# Nanobody design against the TubC N-terminal docking domain-containing protein of Desulfomonile tiedjei

Target sequence: MGISLEEIIMERITGPGWVATRGVVRDPRSASSAEIEEAEQAMKNLAERGLVTLWRLILEHDGSQMLAAAKPGLQLDKDLEERGAWAKAELY

Starting nanobody (numbered sequentially, like the target): EVQLVESGGGVVQPGGSLRLSCVASRITYGINEIAWYRQTPGNQRDWLATISRRGVTDYADSVKGRFTVSRDNAKNTVYLQMNSLRPEDTALYYCRDPIFGYWGQGTLVTVSS

In silico complex, binder last:
Amino acid sequence: MGISLEEIIMERITGPGWVATRGVVRDPRSASSAEIEEAEQAMKNLAERGLVTLWRLILEHDGSQMLAAAKPGLQLDKDLEERGAWAKAELY
Amino acid sequence: EVQLVESGGGVVQPGGSLRLSCVASRITYGINEIAWYRQTPGNQRDWLATISRRGVTDYADSVKGRFTVSRDNAKNTVYLQMNSLRPEDTALYYCRDPIFGYWGQGTLVTVSS
Repeated sequence: MGISLEEIIMERITGPGWVATRGVVRDPRSASSAEIEEAEQAMKNLAERGLVTLWRLILEHDGSQMLAAAKPGLQLDKDLEERGAWAKAELY
Repeated sequence: EVQLVESGGGVVQPGGSLRLSCVASRITYGINEIAWYRQTPGNQRDWLATISRRGVTDYADSVKGRFTVSRDNAKNTVYLQMNSLRPEDTALYYCRDPIFGYWGQGTLVTVSS
């Protein structure tokens, strides 16, 4: 029996505290738009249950955006800034 | 676009040491944050350590004091130094770029008694 996208998301935020949609699909290089939408919906379902907060990541190199889920209480925008990440975040 | 390749795995006796490498290629802006994970058959990948672009490190309690993550930006490489290895450290070890979500194919570490 496979594990759900919601379970994958919750596992992937252990440690770092957050995960983007690309971090929960099987292969981010070849993920279809449908796979990304499923990951986004799973994150939204968890957020409705209060298990994560939703953030928009904005990649600095090309301005592209993706949805990210963070554990409650993590200020992802400040976390990324303090760590010098090549992405910004804003609350979704 | 970013490609990560782990290396340095092998067979080692309990109490031994190994250094794993995670080499990044196809980067237009340098290595961002890298996290190390490991996986045993039938289980989820367990987070071990993270090093940020600025060198800030974090460790899981299970490896703190035994594992050290470091980076060499000139070589686009992140290292995981594993000391005092135990049989329970036997696993497939992965590095991951949490921003872009890429994983390598992993490198196998076997700690045999």

All structures and effects on binding described here were predicted by computation, and none was measured.

## The target's R83 to W86 stretch

The first mutant, E33D+S52E+D58N, had lower predicted affinity than the starting design. In the starting binder, E33 of CDR1 and D58 of CDR2 formed salt bridges with target R83, while S52 lay against that arginine and hydrogen-bonded to its backbone. The mutant could not be placed reliably on the target. Disturbing this cluster was a plausible cause, though no one mutation could be blamed.

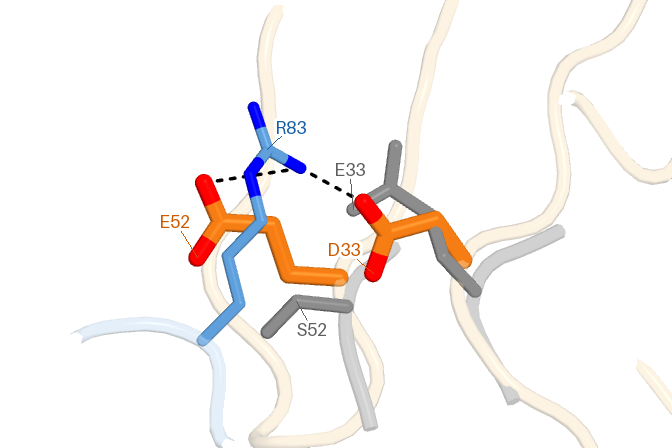
Binder mutations S52E and E33D near target R83, with old side chains in gray, new ones in orange and target residues in blue. Here and below, any dashes link polar atoms that lie close in one sampled model; a bond that most other predictions lack is treated as absent in the text.

N32F in CDR1 also lowered predicted affinity. The asparagine had rested on target A85 and W86 and hydrogen-bonded to the W86 backbone. No dependable complex emerged with phenylalanine, whose ring is bulkier and cannot make that bond. The starting design remained the incumbent.

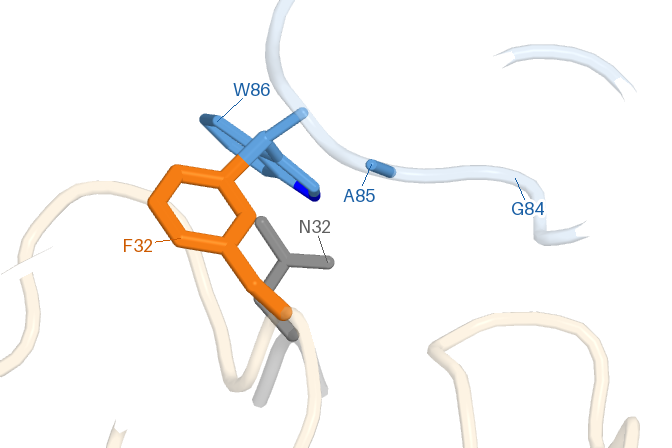
Binder mutation N32F with target G84, A85 and W86.

## The strand at target W18 and the neighboring helix

With P98Q in CDR3, predicted affinity was much higher. Proline had only leaned on target W18, whereas glutamine touched both P16 and W18 and hydrogen-bonded to the W18 backbone. A flexible side chain ending in an amide suits exposed backbone at a strand, which probably explained the gain. Elsewhere, binder R54 gained a main-chain hydrogen bond with target R83, and binder N32 lost contact with target A85. This mutant became the incumbent.

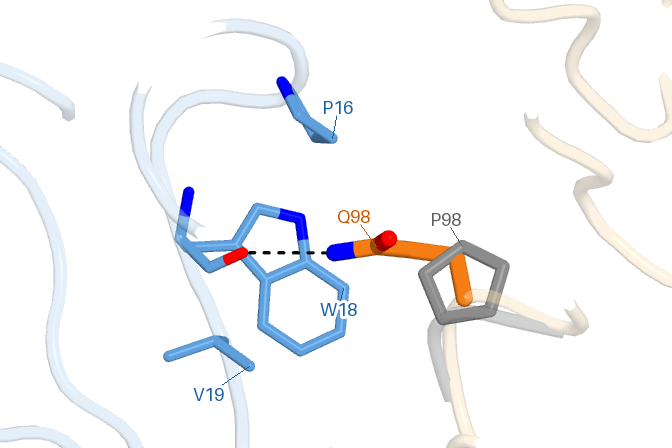
Binder mutation P98Q with target P16, W18 and V19.

E33Y+R54K+I99V raised predicted affinity again and was carried forward. Binder Y33 gave up the glutamate's salt bridge with target R83 but nestled against W18, L80, R83 and A85. Binder K54 kept the arginine's contacts with target E81, R83 and G84, and binder V99 touched target A85 as well as W18. Nearby, binder V56 came to rest on target R83. An aromatic ring covering a largely nonpolar patch was the most conspicuous change, but its share of the gain was not isolated.

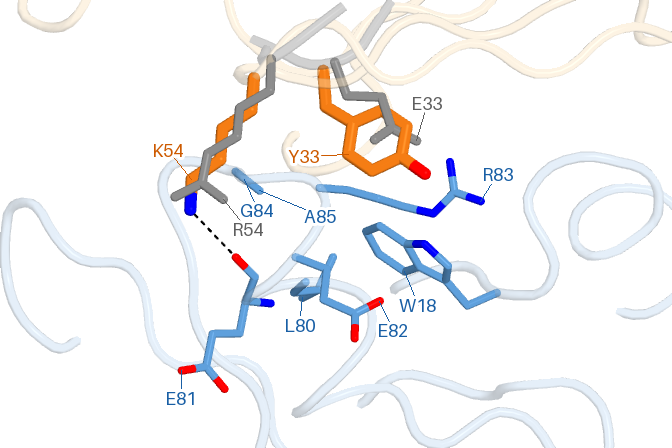
Binder mutations R54K and E33Y with target W18 and L80 through A85.

## CDR3 and the loops around it

Predicted affinity was lower for Y29L+R96P+F100L than for the incumbent. Binder L29 preserved the tyrosine's contacts with target H61 and W86, but binder L100 held only L59, where phenylalanine had also reached H61. Proline at binder 96 removed an unfavorable positive charge near target R12, along with the arginine's packing and backbone hydrogen bond at target G23. New framework contacts with target R12 and P28 apparently did not make up for the losses.

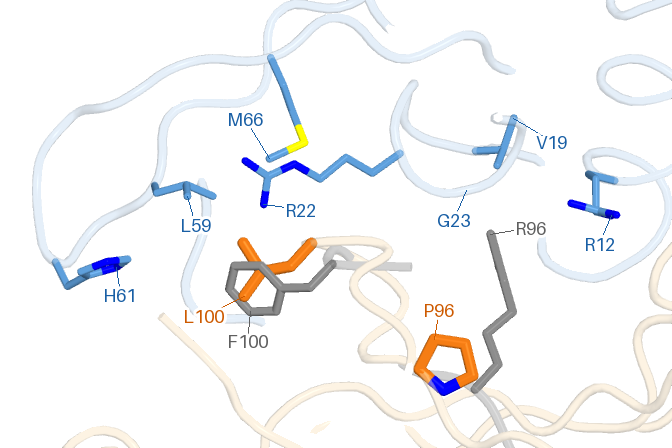
Binder mutations F100L and R96P with target residues including R12, G23, L59 and H61.

R53V+G55M+G101K gave much lower predicted affinity. Binder R53 had lain on target G84 and W86, with a main-chain hydrogen bond to G84. Binder G55 had made no lasting contact, and G101 had just grazed target R22, G23 and P28. The mutant's placement was uncertain. Replacing the glycines may have strained the loops, and a lysine near target R22 may have been repelled.

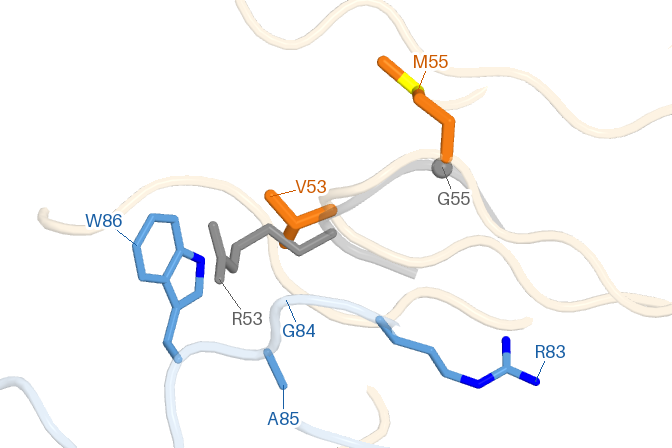
Binder mutations R53V and G55M with target R83 through W86.

A large drop in predicted affinity also followed D58L+Q98W+Y102E, for which no trustworthy binding mode was found. The mutations removed the side chains behind binder D58's salt bridge with target R83, Q98's hydrogen bond to target W18 and Y102's packing on target P28 and R29. Any of these losses could have mattered.

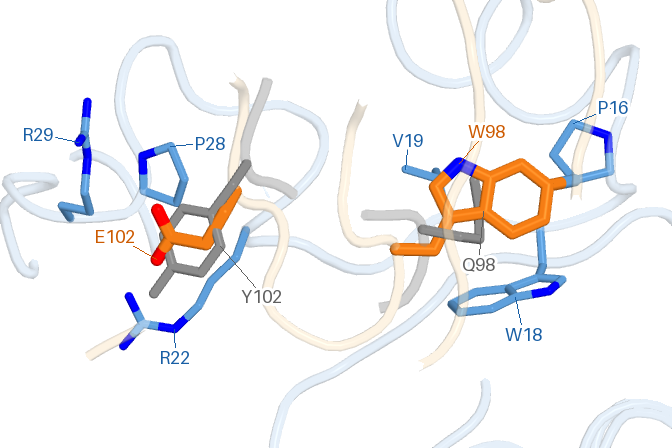
Binder mutations Q98W and Y102E with target P16, W18, V19, R22, P28 and R29.

For Y33E+K54R+G101D, predicted affinity was far lower. Binder E33 recovered its salt bridge with target R83 at the expense of the tyrosine's broad packing, and binder R54 lacked the hydrogen bonds that lysine had made with the backbone of target E81 and R83. Binder D101 did add contacts with target R22 and G23, including a hydrogen bond, while binder N32 slipped off target W86. The result fitted a preference for tyrosine at 33 without proving it.

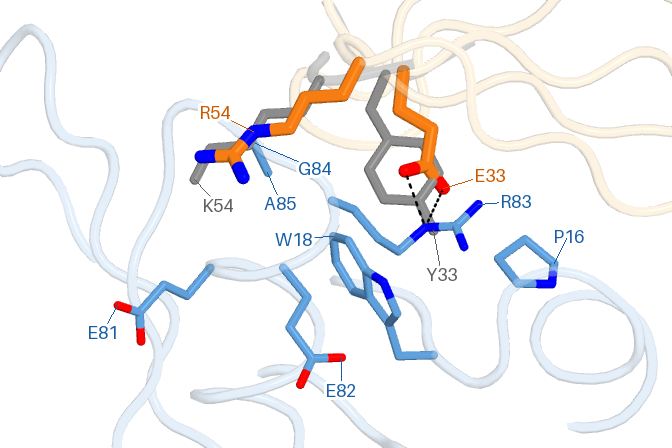
Binder mutations K54R and Y33E with target P16, W18 and E81 through A85.

S52Y+D58E+Y102E likewise left predicted affinity far below the incumbent's, with no reliable model of the complex. It put a large ring in place of binder S52 beside target R83, lengthened the acid that paired with R83, and removed the ring that lay on target P28 and R29. Adding negative charge near target arginines was evidently not enough in this combination.

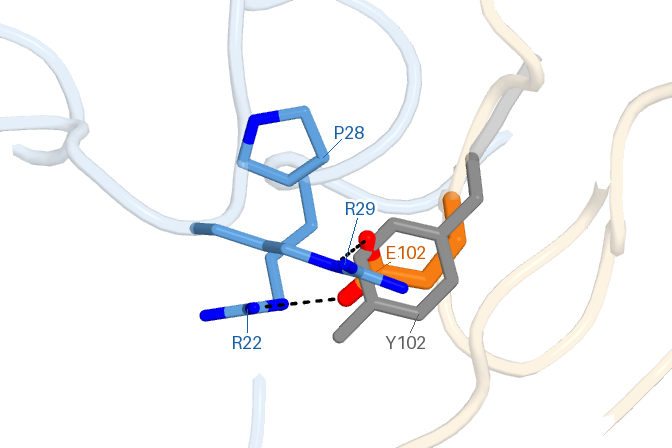
Binder mutation Y102E with target R22, P28 and R29.

## CDR1 and CDR2 beside target R83 and W86

G30L+N32S had higher predicted affinity and became the incumbent. Binder G30 had scarcely met target W86, whereas L30 hydrogen-bonded to it through the binder's main chain, suggesting an effect on loop position more than on leucine packing. Binder S32 touched target A85 and W86 and kept the hydrogen bond to the W86 backbone. Like asparagine, and unlike phenylalanine, serine is small and polar, which seemed to suit this site. Binder R53 also rearranged its hydrogen bonds to target R83 and G84, and binder V99 loosened from target W18.

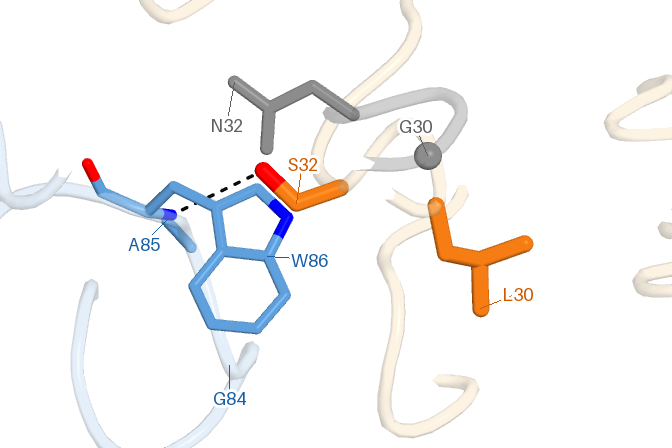
Binder mutations N32S and G30L with target G84, A85 and W86.

Predicted affinity was higher still with I34V+R53L+F100H, which replaced the incumbent. Binder position 34 made no persistent contact before or after. Binder L53 kept the main-chain hydrogen bond with target R83 and the packing on W86 but let go of G84. Binder H100 lay on target L59 as phenylalanine had, and binder Y102 gained a hydrogen bond to target R22. Leucine is a natural partner for a tryptophan ring, but the contacts did not clearly explain the gain.

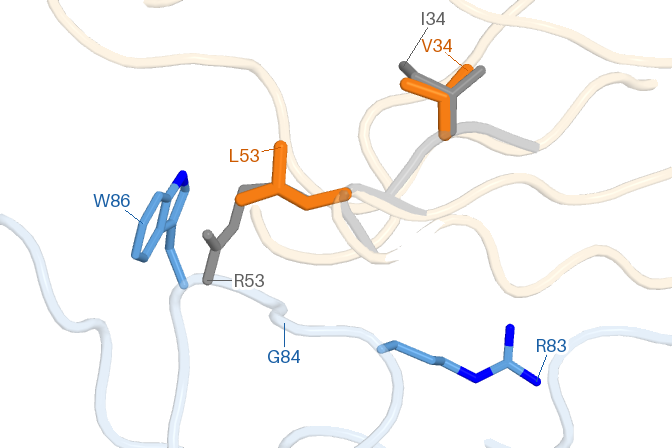
Binder mutations R53L and I34V with target R83, G84 and W86.

S52L alone made predicted affinity much lower and left the binder without a settled position. Serine had fitted against target R83 and hydrogen-bonded to its backbone. Leucine lacks the hydroxyl and needs more room. The earlier mutants carrying glutamate or tyrosine here had also lost their placement, so the space was probably tight.

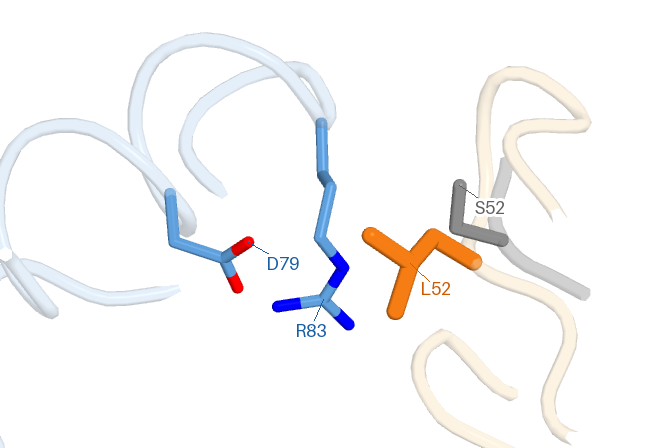
Binder mutation S52L with target D79 and R83.

L53G, too, brought a steep fall in predicted affinity. Glycine made main-chain hydrogen bonds with target R83 and G84 but had no side chain to lay on W86. Binder Y29 also lost contact with target W86, and binder S32 shifted its hydrogen bond from the target's W86 backbone to that of A85. A side chain at 53, whether arginine or leucine, appeared to help seat CDR1 around the tryptophan.

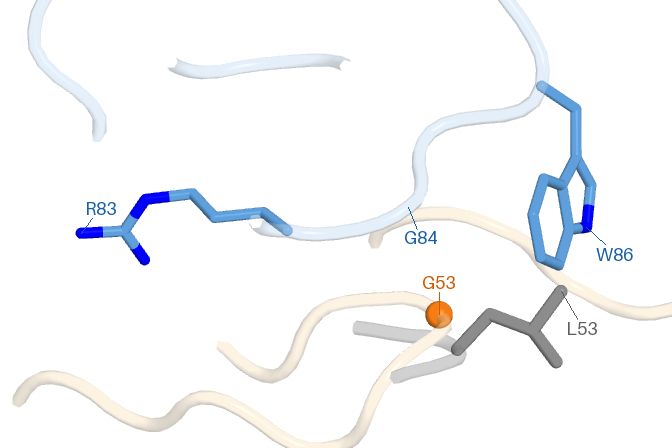
Binder mutation L53G with target R83, G84 and W86.

## Contacts around target P16, W18 and R83

Predicted affinity was much lower with Q98S. Serine still touched target W18 but lost glutamine's contact with P16 and its hydrogen bond to the W18 backbone, and binder S32 lost its bond to target W86. Serine thus resembled the original proline in its contacts, suggesting that this position needed reach as well as polarity.

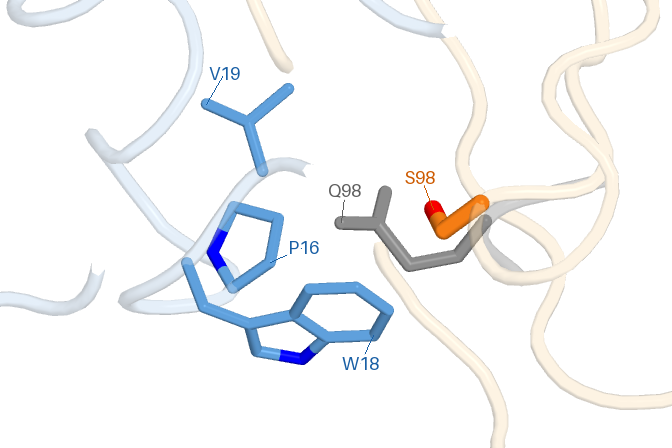
Binder mutation Q98S with target P16, W18 and V19.

Q98K+V99L+H100S sharply lowered predicted affinity. Binder K98 reproduced glutamine's contacts, and L99 packed on target W18, L59, W86 and A87, which valine had only brushed. Binder S100 left target L59 and made a main-chain hydrogen bond to R22. Meanwhile, binder Y33 lost target A85, and binder L53 moved its backbone bond from target R83 to G84. The contacts did not account for so large a drop, although lysine's charge or crowding by leucine might have contributed.

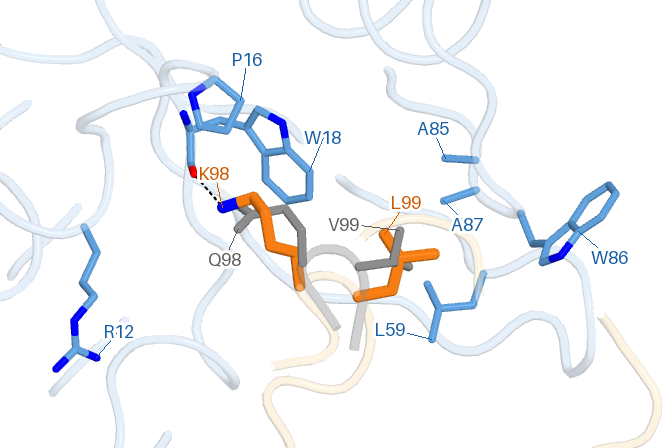
Binder mutations V99L and Q98K with target residues including P16, W18, L59, W86 and A87.

With L53E+V56D+G101W, predicted affinity was far lower and the arrangement of the complex was unresolved. Acids replaced the nonpolar binder side chains that had rested on target W86 and R83, while tryptophan took the place of a glycine skimming target R22, G23 and P28. Both lost packing and added bulk were possible causes.

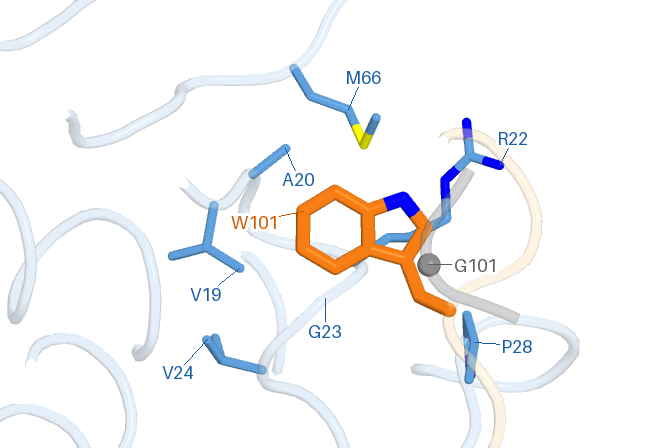
Binder mutation G101W, laid onto the earlier design's pose, with target residues including R22, G23 and P28.

D58Q lowered predicted affinity. Glutamine still touched and hydrogen-bonded to target R83, but being neutral it could not keep aspartate's salt bridge. Binder L53 gained contacts with target G84, yet the incumbent stayed ahead, which suggested that the charge at 58 mattered.

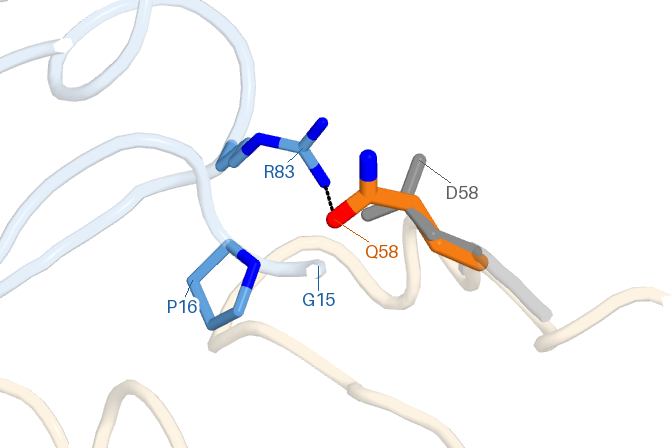
Binder mutation D58Q with target G15, P16 and R83.

## The resulting interface

The best design carried G30L+N32S+E33Y+I34V+R53L+R54K+P98Q+I99V+F100H. Its predicted affinity was much higher than that of the starting design, and its interface was modelled with confidence.

Final nanobody: EVQLVESGGGVVQPGGSLRLSCVASRITYLISYVAWYRQTPGNQRDWLATISLKGVTDYADSVKGRFTVSRDNAKNTVYLQMNSLRPEDTALYYCRDQVHGYWGQGTLVTVSS

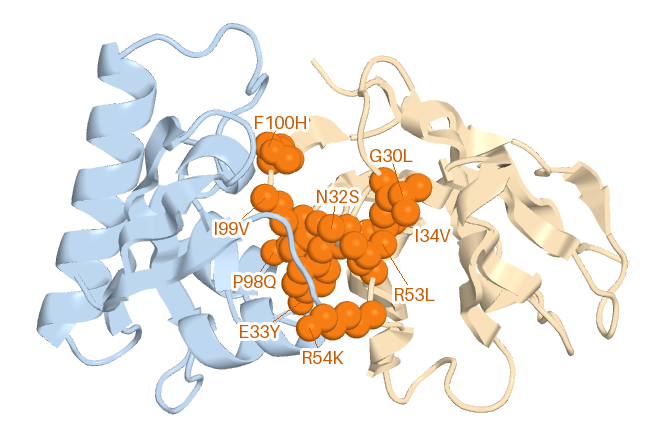
The whole final complex, with the target in pale blue, the binder in pale orange and side chains that differ from the start as orange spheres.

The predictions favored a binder built around target W18, R83 and W86, often hydrogen-bonding to their backbone. Single mutations gave the firmest guidance. Binder position 98 favored glutamine, long enough to touch target P16 and bond to the W18 backbone. At target R83, the preference was for a small serine at binder 52 and a negatively charged aspartate at 58. Target W86 was best served by a small polar residue at binder 32 and a side chain such as leucine to pack against it from 53.

Mutants with several changes gave more tentative support to tyrosine at binder 33 over the target's W18, L80 and A85 patch, and to leucine at 30 and lysine at 54. They also pointed toward keeping binder R96 against target G23, a ring at 100 against target L59, glycine at 101, and Y102 against target R22, P28 and R29.

The predictions disfavored bulk at binder 32 or 52, glycine at 53, a short side chain at 98 and loss of the charge at 58. Extra acids aimed at the target's arginines appeared only in mutants with lower predicted affinity, so charge complementarity looked most useful where it came with a close fit.